# Mutating a helical minibinder against a bacterial CBS domain-containing protein

The surface this binder covered was a largely helical face of a bacterial CBS domain-containing protein, where exposed leucines and small hydrophobic side chains lay among charged and polar ones. The binder had 63 residues, arranged as two helices joined by a loop. Every structure and outcome here reflects a computed view of the interface, and none was measured in a lab.

Target sequence: MGGYDAAAIRQLVEHSAAAGTLDRQNHEALAGALDLQTLTLGDLLPQGQHPVKVAPDADVEAVQNAAACSGHLRILVQPDHTPESVPGVVHVRDTLTMEPSAPIQPLIQQALTLPSTTPLHEALASMRRNSRQLAAVTQDNRFTGVVTLTDVLRGVLPRAA

Starting binder: MSEILREIYDELIDEAAREFLRDLEKAKKSAKGEEDLKRQRKKLSRKFKRFKEAVLEVIAEFQ

In silico complex, binder last:
């Protein structure tokens, strides 16, 4: 709802009954499944980790240092003066044979970008279709955060009580 | 099949990248100056390049 969809709830109950007796004490798992149908990328962002990023004029060494400190192999690239701009991404593995002072601009890839209103199941499908482990999230065409494939998968799977 | 080989390649190269980063941190702590660090970094880059080439040669055998 507002108006919840009674037909969808009935199908869920009938499906559970057909699969065998569902333990009604697992109310949280059922509630999590219903929340799944309404959750969006925007709902995941408040608990996300701070993204690790470098400026577009950074060098290879800056990317490698960011990766070493964070443990992340994918580093966001965004101008300091435009924190709402959609970032690019550099994979640290593409830097490892380059000079430390080399510019990173040739290595920057465009991030998969999804609106914050995107339902989780659509986000998962898009990330899988594009073979992307990370997506930038926008609201009103402004960058608001990142989600990983793991974040999205955790949100689409029922939670154990 | 080629999708599986790509996944294997990605896994191996990502692990090699993590090892590179660990070894670089050790080099920063043990280096006897900037020239020594530069030399150690170049050694790590050559090690990574040789490993990457070896993985590609093995994968090429499977076509």
């Amino acid at each position: 709802m507002g108006g919840y969809d009674a037909a969808a709830i009935r199908q869920l109950v009938e499906h559970s009954a057909a699969a065998g007796t569902l333990d009604r004490q697992n109310h949280e798992a059922l509630a999590g499944a219903l929340d799944l149908q309404t959750l969006t990328l925007g709902d995941l962002l408040p608990q996300g980790q701070h993204p690790v990023k470098v400026a577009p004029d950074a060098d290879v060494e800056a990317v490698q240092n960011a990766a070493a400190c964070s443990g992340h192999l994918r580093i966001l690239v965004q101008p300091d003066h435009t924190p709402e701009s959609v970032p690019g991404v550099v994979h640290v593995r593409d830097t490892l044979t380059m000079e430390p002072s080399a510019p990173i601009q040739p290595l920057i890839q465009q991030a998969l970008t999804l609106p914050s209103t995107t339902p989780l199941h659509e986000a998962l499908a898009s990330m899988r279709r594009n073979s992307r482990q990370l997506a930038a999230v926008t609201q009103d065409n402004r960058f608001t955060g990142v989600v990983t494939l793991t974040d999205v998968l955790r949100g689409v799977l029922p939670r154990a009580a | 099949m080629s999708e599986i080989l790509r996944e294997i390649y990605d896994e191996l190269i990502d692990e090699a990248a993590r090892e590179f980063l660990r070894d670089l941190e050790k080099a920063k702590k043990s280096a006897k100056g900037e020239e020594d660090l530069k030399r150690q970094r170049k050694k790590l880059s050559r090690k990574f390049k040789r490993f990457k080439e070896a993985v590609l040669e093995v994968i090429a055998e499977f076509q």

At the start, Asp10, Ile13, Asp14 and Ala17 of the binder's first helix gathered around target Arg93. Farther along, binder Phe20 rested on target Leu96, and binder Leu21 on target Gln64, Ala67 and Val92. The binder's second helix contributed Arg41, Ser45 and Phe48. Each variant was made from the best design so far, called the reference, and compared with it.

## Serine 45 to tyrosine

Serine 45 to tyrosine was predicted to weaken binding severely. The serine, in the second helix, had donated a hydrogen bond to the backbone of target Leu96. With tyrosine, the binder could not be placed reliably on the target. A serine has to sit close to reach a backbone, so there was probably no room for a large ring. The starting design remained the reference.

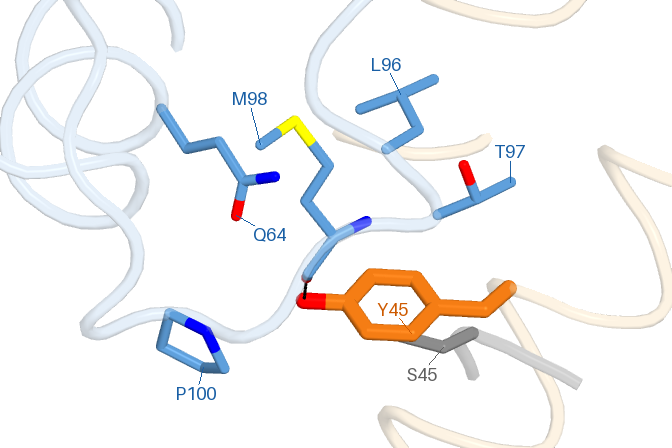
Serine 45 to tyrosine, with the old side chain in gray, the new one in orange, and target Gln64, Leu96, Thr97, Met98 and Pro100 in blue. Each close-up shows one of several predicted models, with close polar atoms joined by dashes; the discussion ignores those that don't recur across predictions.

## Glutamate 3 to isoleucine

Compared with the reference, glutamate 3 to isoleucine came out better in the prediction and was carried forward. Neither side chain, near the start of the first helix, made a lasting contact with the target, so the contacts did not explain the gain.

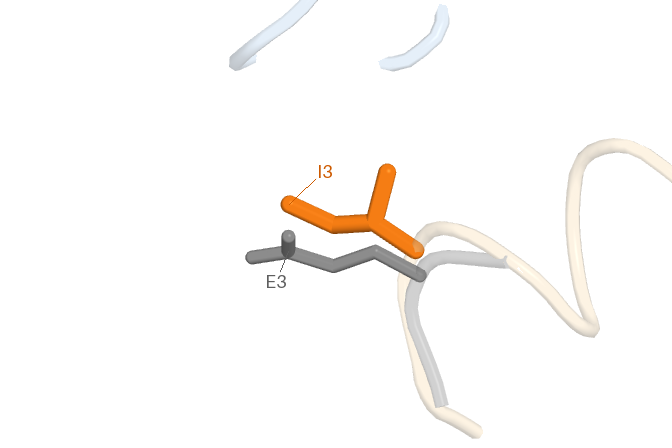
Glutamate 3 to isoleucine, with the old binder laid onto the new pose and no target residue near enough to draw.

## Glutamate 25 to glycine

The predicted effect of glutamate 25 to glycine on binding was neutral, and it was not kept. This first-helix position lost its packing against target Ala68. The pose also shifted, and binder Arg6 gained packing and a hydrogen bond with target Ser131. Either the glutamate contributed little or the new contacts offset its loss.

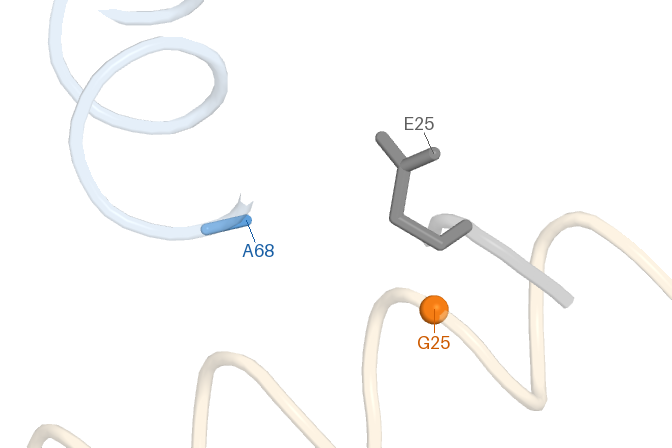
Glutamate 25 to glycine beside target Ala68.

## Arginine 6 to glutamine

Against the reference, arginine 6 to glutamine was predicted to give a better binder. The arginine had held a positive charge on the first helix close to target Arg93, while glutamine had no persistent partner. The binder shifted, and its Ile8 settled against target Val13, Ser16 and Ala17. Relief of charge repulsion plausibly allowed this seating. The mutation joined Ile3 in the reference.

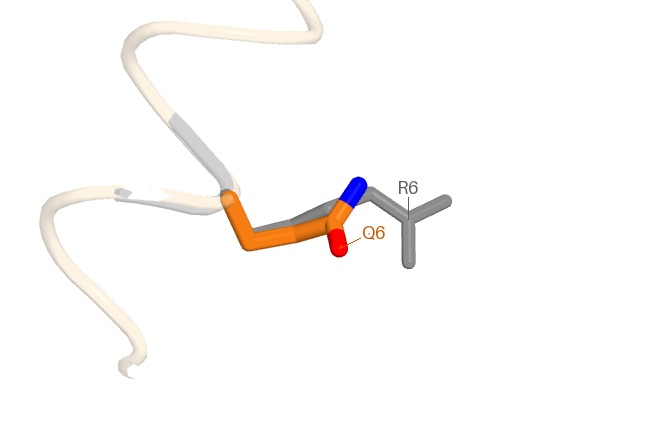
Arginine 6 to glutamine, with the old binder overlaid on the new pose and no target residue within drawing range.

## Lysine 47 to isoleucine

Lysine 47 to isoleucine weakened predicted binding and was dropped. The second-helix lysine had only grazed target Tyr4, and isoleucine held no contact. As the pose moved, binder Glu7 lost its salt bridge to target Arg128, and binder Ile8 came away from target Val13 and Ser16. The cost may therefore have been paid on the other helix.

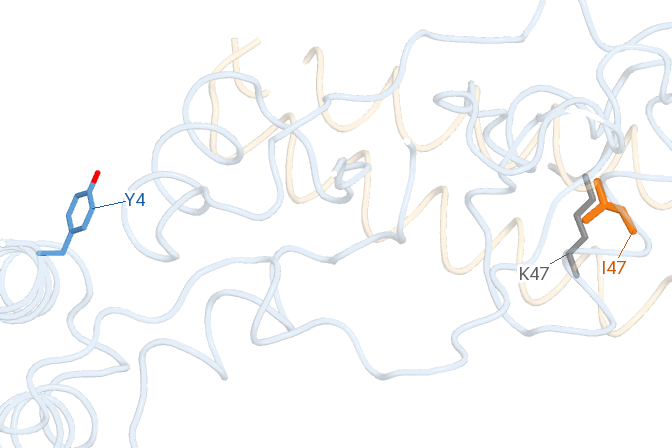
Lysine 47 to isoleucine near target Tyr4.

## Phenylalanine 20 to leucine

Set beside the reference, phenylalanine 20 to leucine was computed to be far worse and was discarded. The ring had reached from the first helix to target Leu96, and without it no dependable binding pose emerged. Leucine is also hydrophobic, which suggested that the site needed the size or flat shape of the ring.

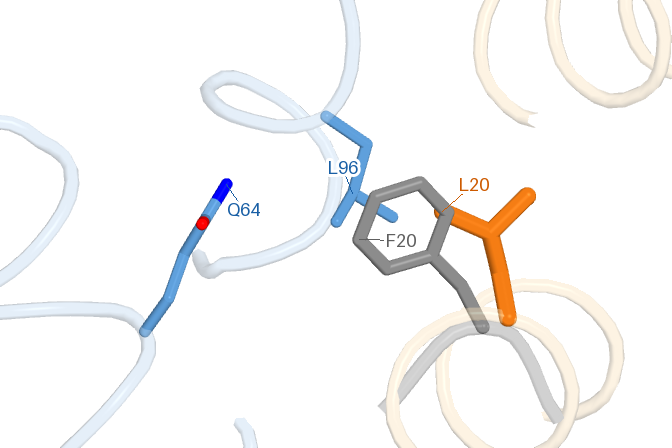
Phenylalanine 20 to leucine with target Gln64 and Leu96.

## Leucine 24 to phenylalanine

For leucine 24 to phenylalanine, the computed call on binding was neutral. Leucine had brushed target Gln64 from the first helix, and phenylalanine found no regular partner. Binder Arg41 gained a hydrogen bond to the backbone of target Met98, and binder Phe48 reached target Arg93, but these additions brought no net benefit. The reference stood.

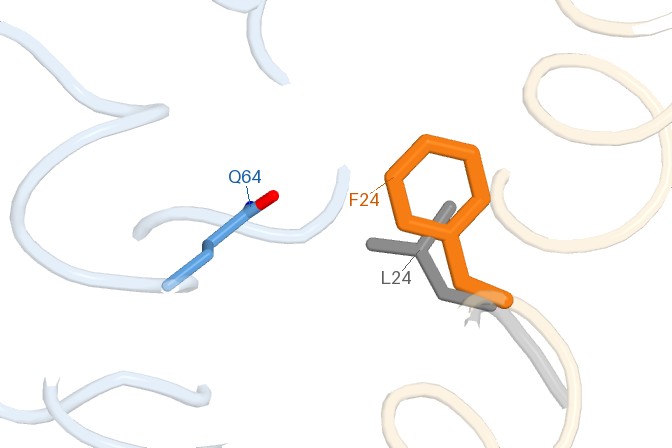
Leucine 24 to phenylalanine next to target Gln64.

## Phenylalanine 48 to tryptophan

Phenylalanine 48 to tryptophan was expected to leave a poorer binder than the reference, so phenylalanine stayed. It had packed from the second helix against target Leu96. Tryptophan kept that contact and added target Arg93. Although an indole can pair well with arginine, its bulk may have fitted poorly here; the contacts alone did not account for the decline.

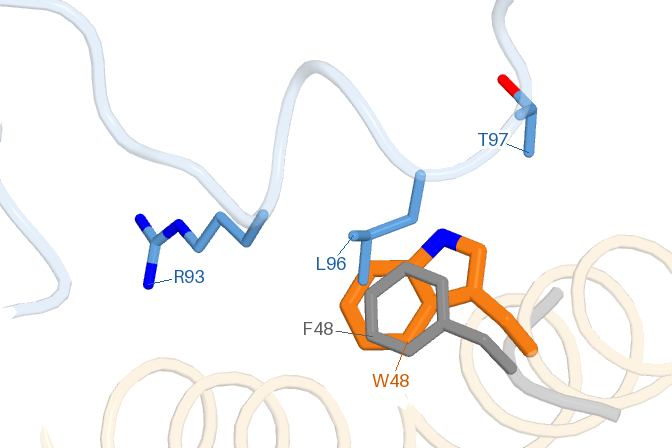
Phenylalanine 48 to tryptophan with target Arg93, Leu96 and Thr97.

## Leucine 12 to alanine

Leucine 12 to alanine left predicted binding essentially unchanged and was not adopted. The binder's leucine, in the first helix, had lain against target Leu12 and Val13, whereas alanine only just reached target Leu12. That packing seemed dispensable, perhaps because neighboring binder side chains covered the same target helix.

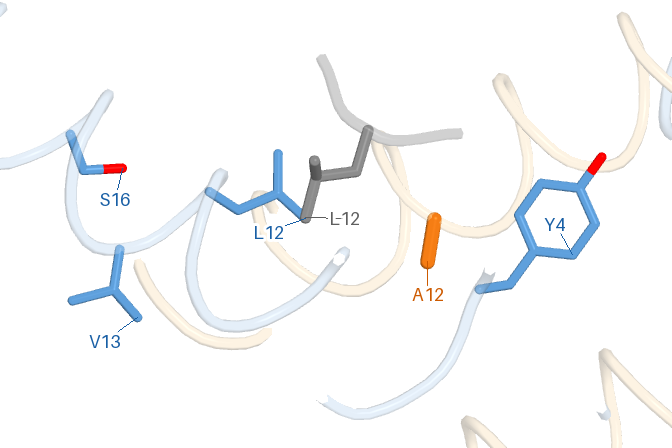
Binder leucine 12 to alanine facing target Tyr4, Leu12, Val13 and Ser16.

## Alanine 17 to leucine

Relative to the reference, alanine 17 to leucine fared far worse in the prediction and was rejected. The alanine's methyl group had sat against target Arg93, midway along the first helix. The variant had no trustworthy placement on the target. Leucine probably crowded the arginine, which also formed salt bridges with binder Asp10 and Asp14.

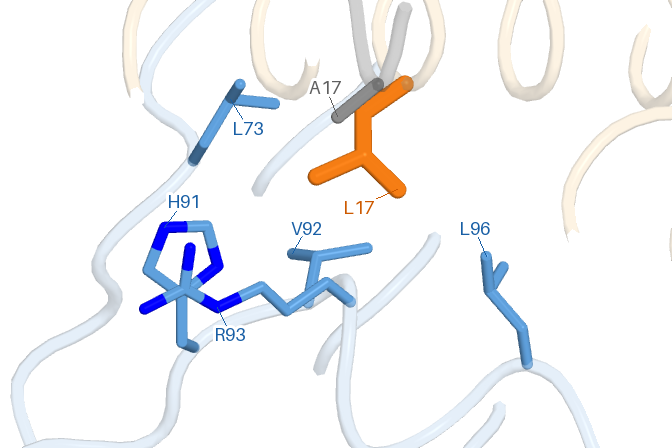
Alanine 17 to leucine among target Leu73, His91, Val92, Arg93 and Leu96.

## Glutamate 25 to arginine

The modelled effect of glutamate 25 to arginine on binding was strongly unfavorable, and glutamate was retained. Arginine preserved the packing on target Ala68 and added a hydrogen bond to its backbone. Elsewhere, however, binder Ile8, Leu21 and Val58 lost contact with target Ala17, Gln64 and Val13, respectively. Since glycine had been tolerated here, arginine's length or positive charge was a likelier cause than the absence of glutamate.

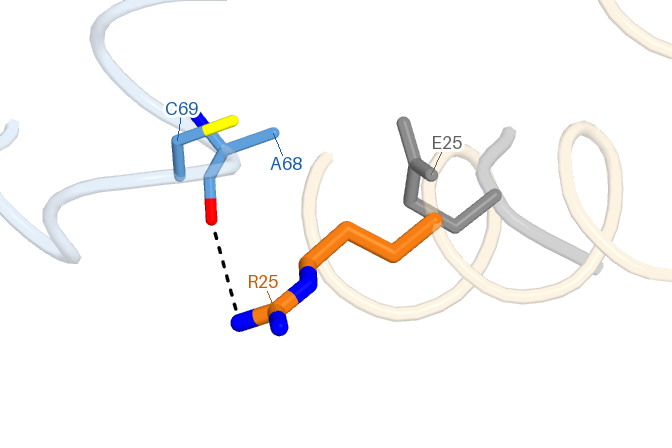
Glutamate 25 to arginine beside target Ala68 and Cys69.

## Lysine 47 to leucine

Against the reference, lysine 47 to leucine was predicted to make a poorer binder and was set aside. The faint contact with target Tyr4 disappeared, as it had with isoleucine. Both hydrophobic replacements did worse, which suggested that this peripheral position preferred a charged or polar side chain, though so slight a contact explained little.

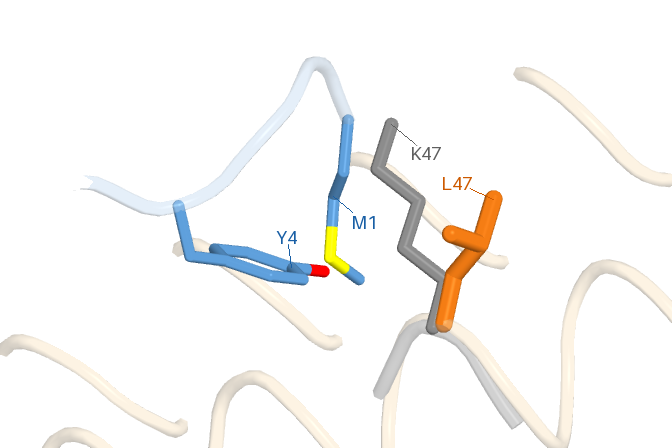
Lysine 47 to leucine near target Met1 and Tyr4.

## Alanine 54 to glycine

Alanine 54 to glycine strengthened predicted binding. Both residues made only glancing contact from the second helix with target Tyr4 and Ile9. The gains appeared elsewhere: binder Glu11 formed a hydrogen bond to target Ser16, and binder Phe51 packed against target Leu12. Glycine usually costs helix stability, but removing the methyl group may have let the surfaces settle closer. The reference now carried Ile3, Gln6 and Gly54.

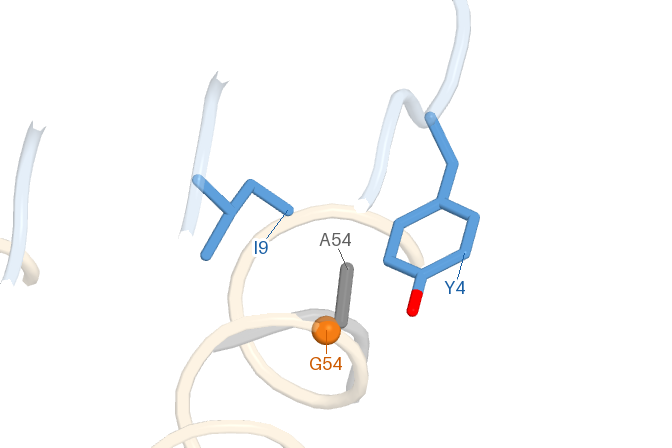
Alanine 54 to glycine opposite target Tyr4 and Ile9.

## Isoleucine 4 to threonine

Next to the updated reference, isoleucine 4 to threonine was computed to be worse and was not kept. Isoleucine, early in the first helix, had leaned on target Arg24, a contact that the smaller, more polar threonine did not maintain. The pose shifted, binder Ile8 left target Ser16 and Ala17, and binder Glu11 lost its hydrogen bond to that serine. The isoleucine probably helped pin down this end of the helix.

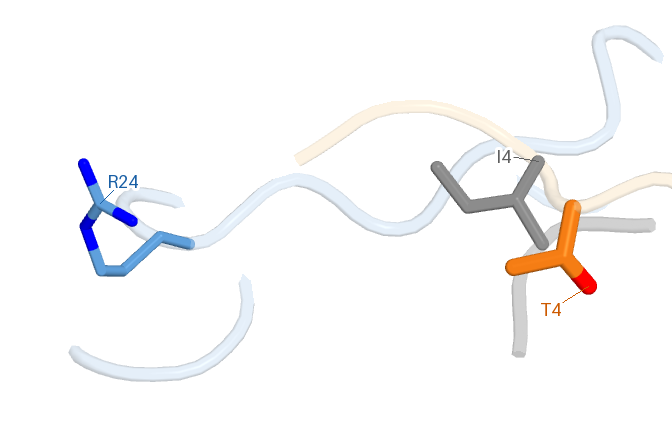
Isoleucine 4 to threonine beside target Arg24.

## Arginine 41 to lysine

For arginine 41 to lysine, the predicted verdict on binding was strongly unfavorable, so arginine stayed. From the second helix it had hydrogen-bonded to target Gln64 and rested against target Pro100. Lysine exchanged these for a salt bridge with target Glu61, and binder Leu21 also lost its packing on target Gln64. Positive charge was apparently not enough, and the flat guanidinium group, with its multiple hydrogen bond donors, likely mattered.

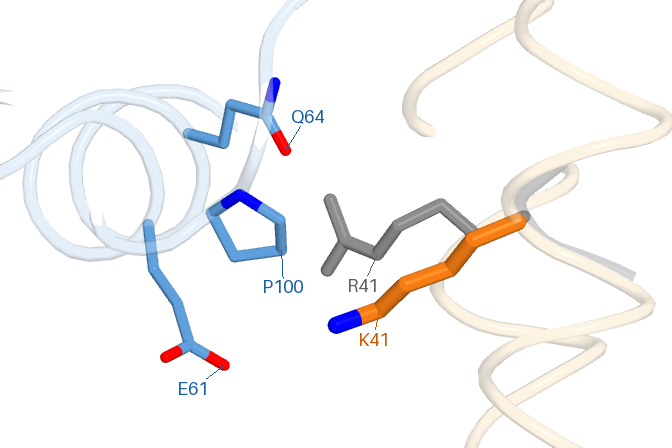
Arginine 41 to lysine with target Glu61, Gln64 and Pro100.

## Isoleucine 8 to valine

Isoleucine 8 to valine was expected to give a binder on a par with the reference, which remained in place. Valine reached the same target residues from the first helix: Val13, Ser16 and Ala17. Both side chains are branched and hydrophobic, and isoleucine's extra carbon seemed unnecessary on this patch.

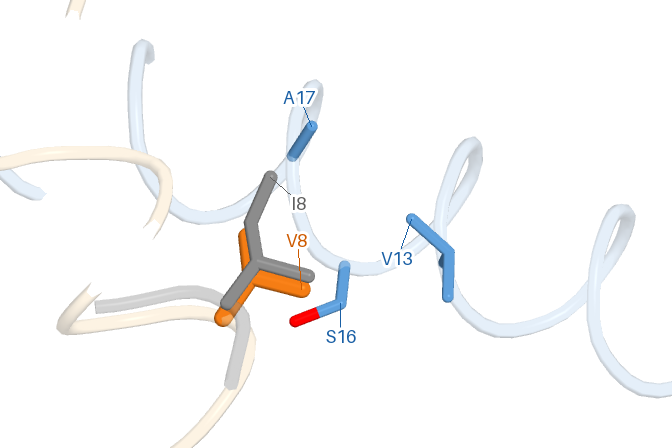
Isoleucine 8 to valine against target Val13, Ser16 and Ala17.

## Phenylalanine 62 to leucine

Phenylalanine 62 to leucine left modelled binding about the same and was not carried forward. The ring, at the end of the second helix, had covered target Val13, while leucine only skimmed target Arg10 and Val13. The same substitution had been very costly at binder position 20, so this terminal contact appeared to bear much less of the load.

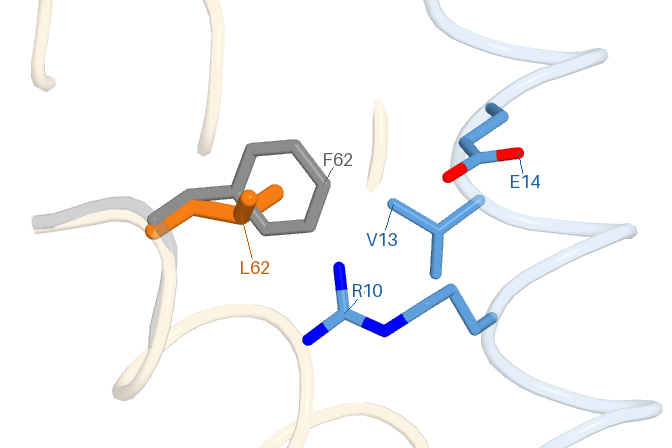
Phenylalanine 62 to leucine near target Arg10, Val13 and Glu14.

## Lysine 32 to alanine

In the prediction, lysine 32 to alanine was equivalent to the reference and did not replace it. Neither residue engaged the target from the loop between the helices. Binder Val58 lost its packing on target Ile9, without evident cost.

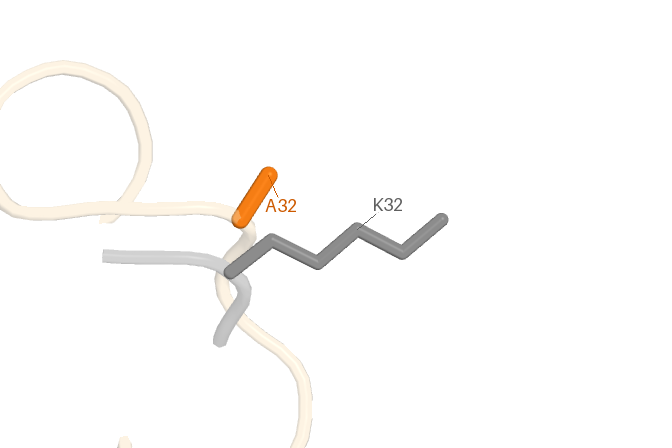
Lysine 32 to alanine, with no target residue close enough to show.

## Isoleucine 13 to leucine

The computed effect of isoleucine 13 to leucine on binding was neutral, and isoleucine was retained. It had packed from the first helix against target Arg93, which leucine touched only lightly. The binder's nearby aspartates and Ala17 may have been enough to hold that arginine.

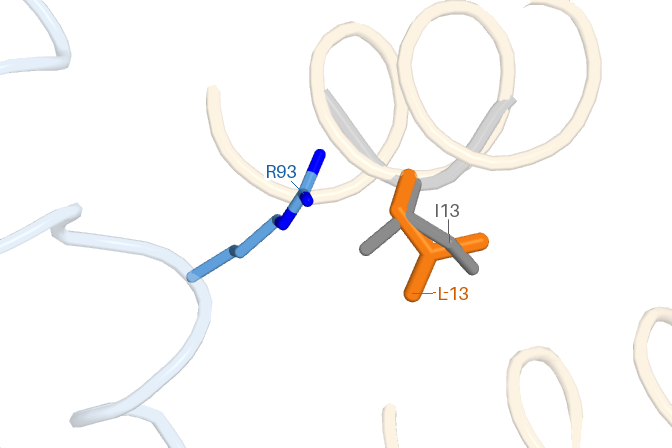
Isoleucine 13 to leucine beside target Arg93.

## The resulting design

The best design combined glutamate 3 to isoleucine, arginine 6 to glutamine and alanine 54 to glycine. It was predicted to bind far better than the starting design, and its interface was modelled with confidence. None of the new residues made a substantial target contact itself.

Final binder: MSIILQEIYDELIDEAAREFLRDLEKAKKSAKGEEDLKRQRKKLSRKFKRFKEGVLEVIAEFQ

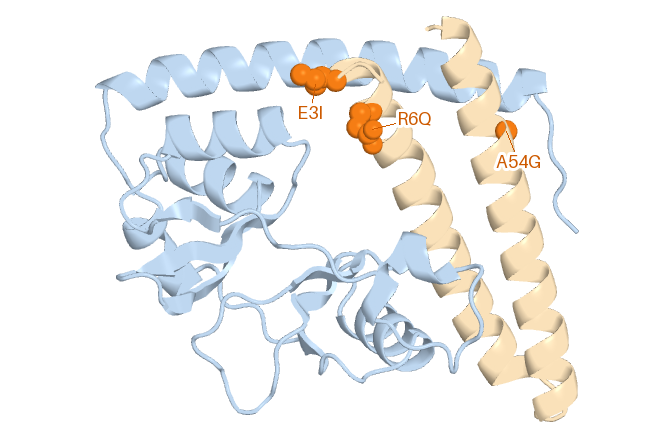
The whole final complex, with the target in pale blue, the binder in pale orange and the side chains that differ from the start as orange spheres.

## What this target wants from a binder

The predictions favored a closely fitted core around target Arg93, Leu96 and Gln64. On the binder, that meant small residues at 17 and 45 (alanine and serine), phenylalanines at 20 and 48, and arginine at 41. Binder Asp10 and Asp14 paired with target Arg93, Asp14 also paired with target Arg74, and binder Leu21 supplied hydrophobic packing, although none of these was mutated.

They also favored coverage of the target's N-terminal helical region, with binder Ile4 on target Arg24, isoleucine or valine at binder position 8, and glycine at 54. Binder Phe51, Val55 and Val58 packed around target Ile9. Binder positions 12, 13, 24, 32 and 62 each tolerated the substitution tried.

The changes to avoid, by these predictions, were extra bulk at binder positions 17, 45 and 48, leucine at 20, lysine at 41, threonine at 4, arginine at 6 or 25, and an aliphatic residue in place of Lys47. A new local contact did not guarantee a gain, so each mutation was best judged by how the whole binder sat afterward.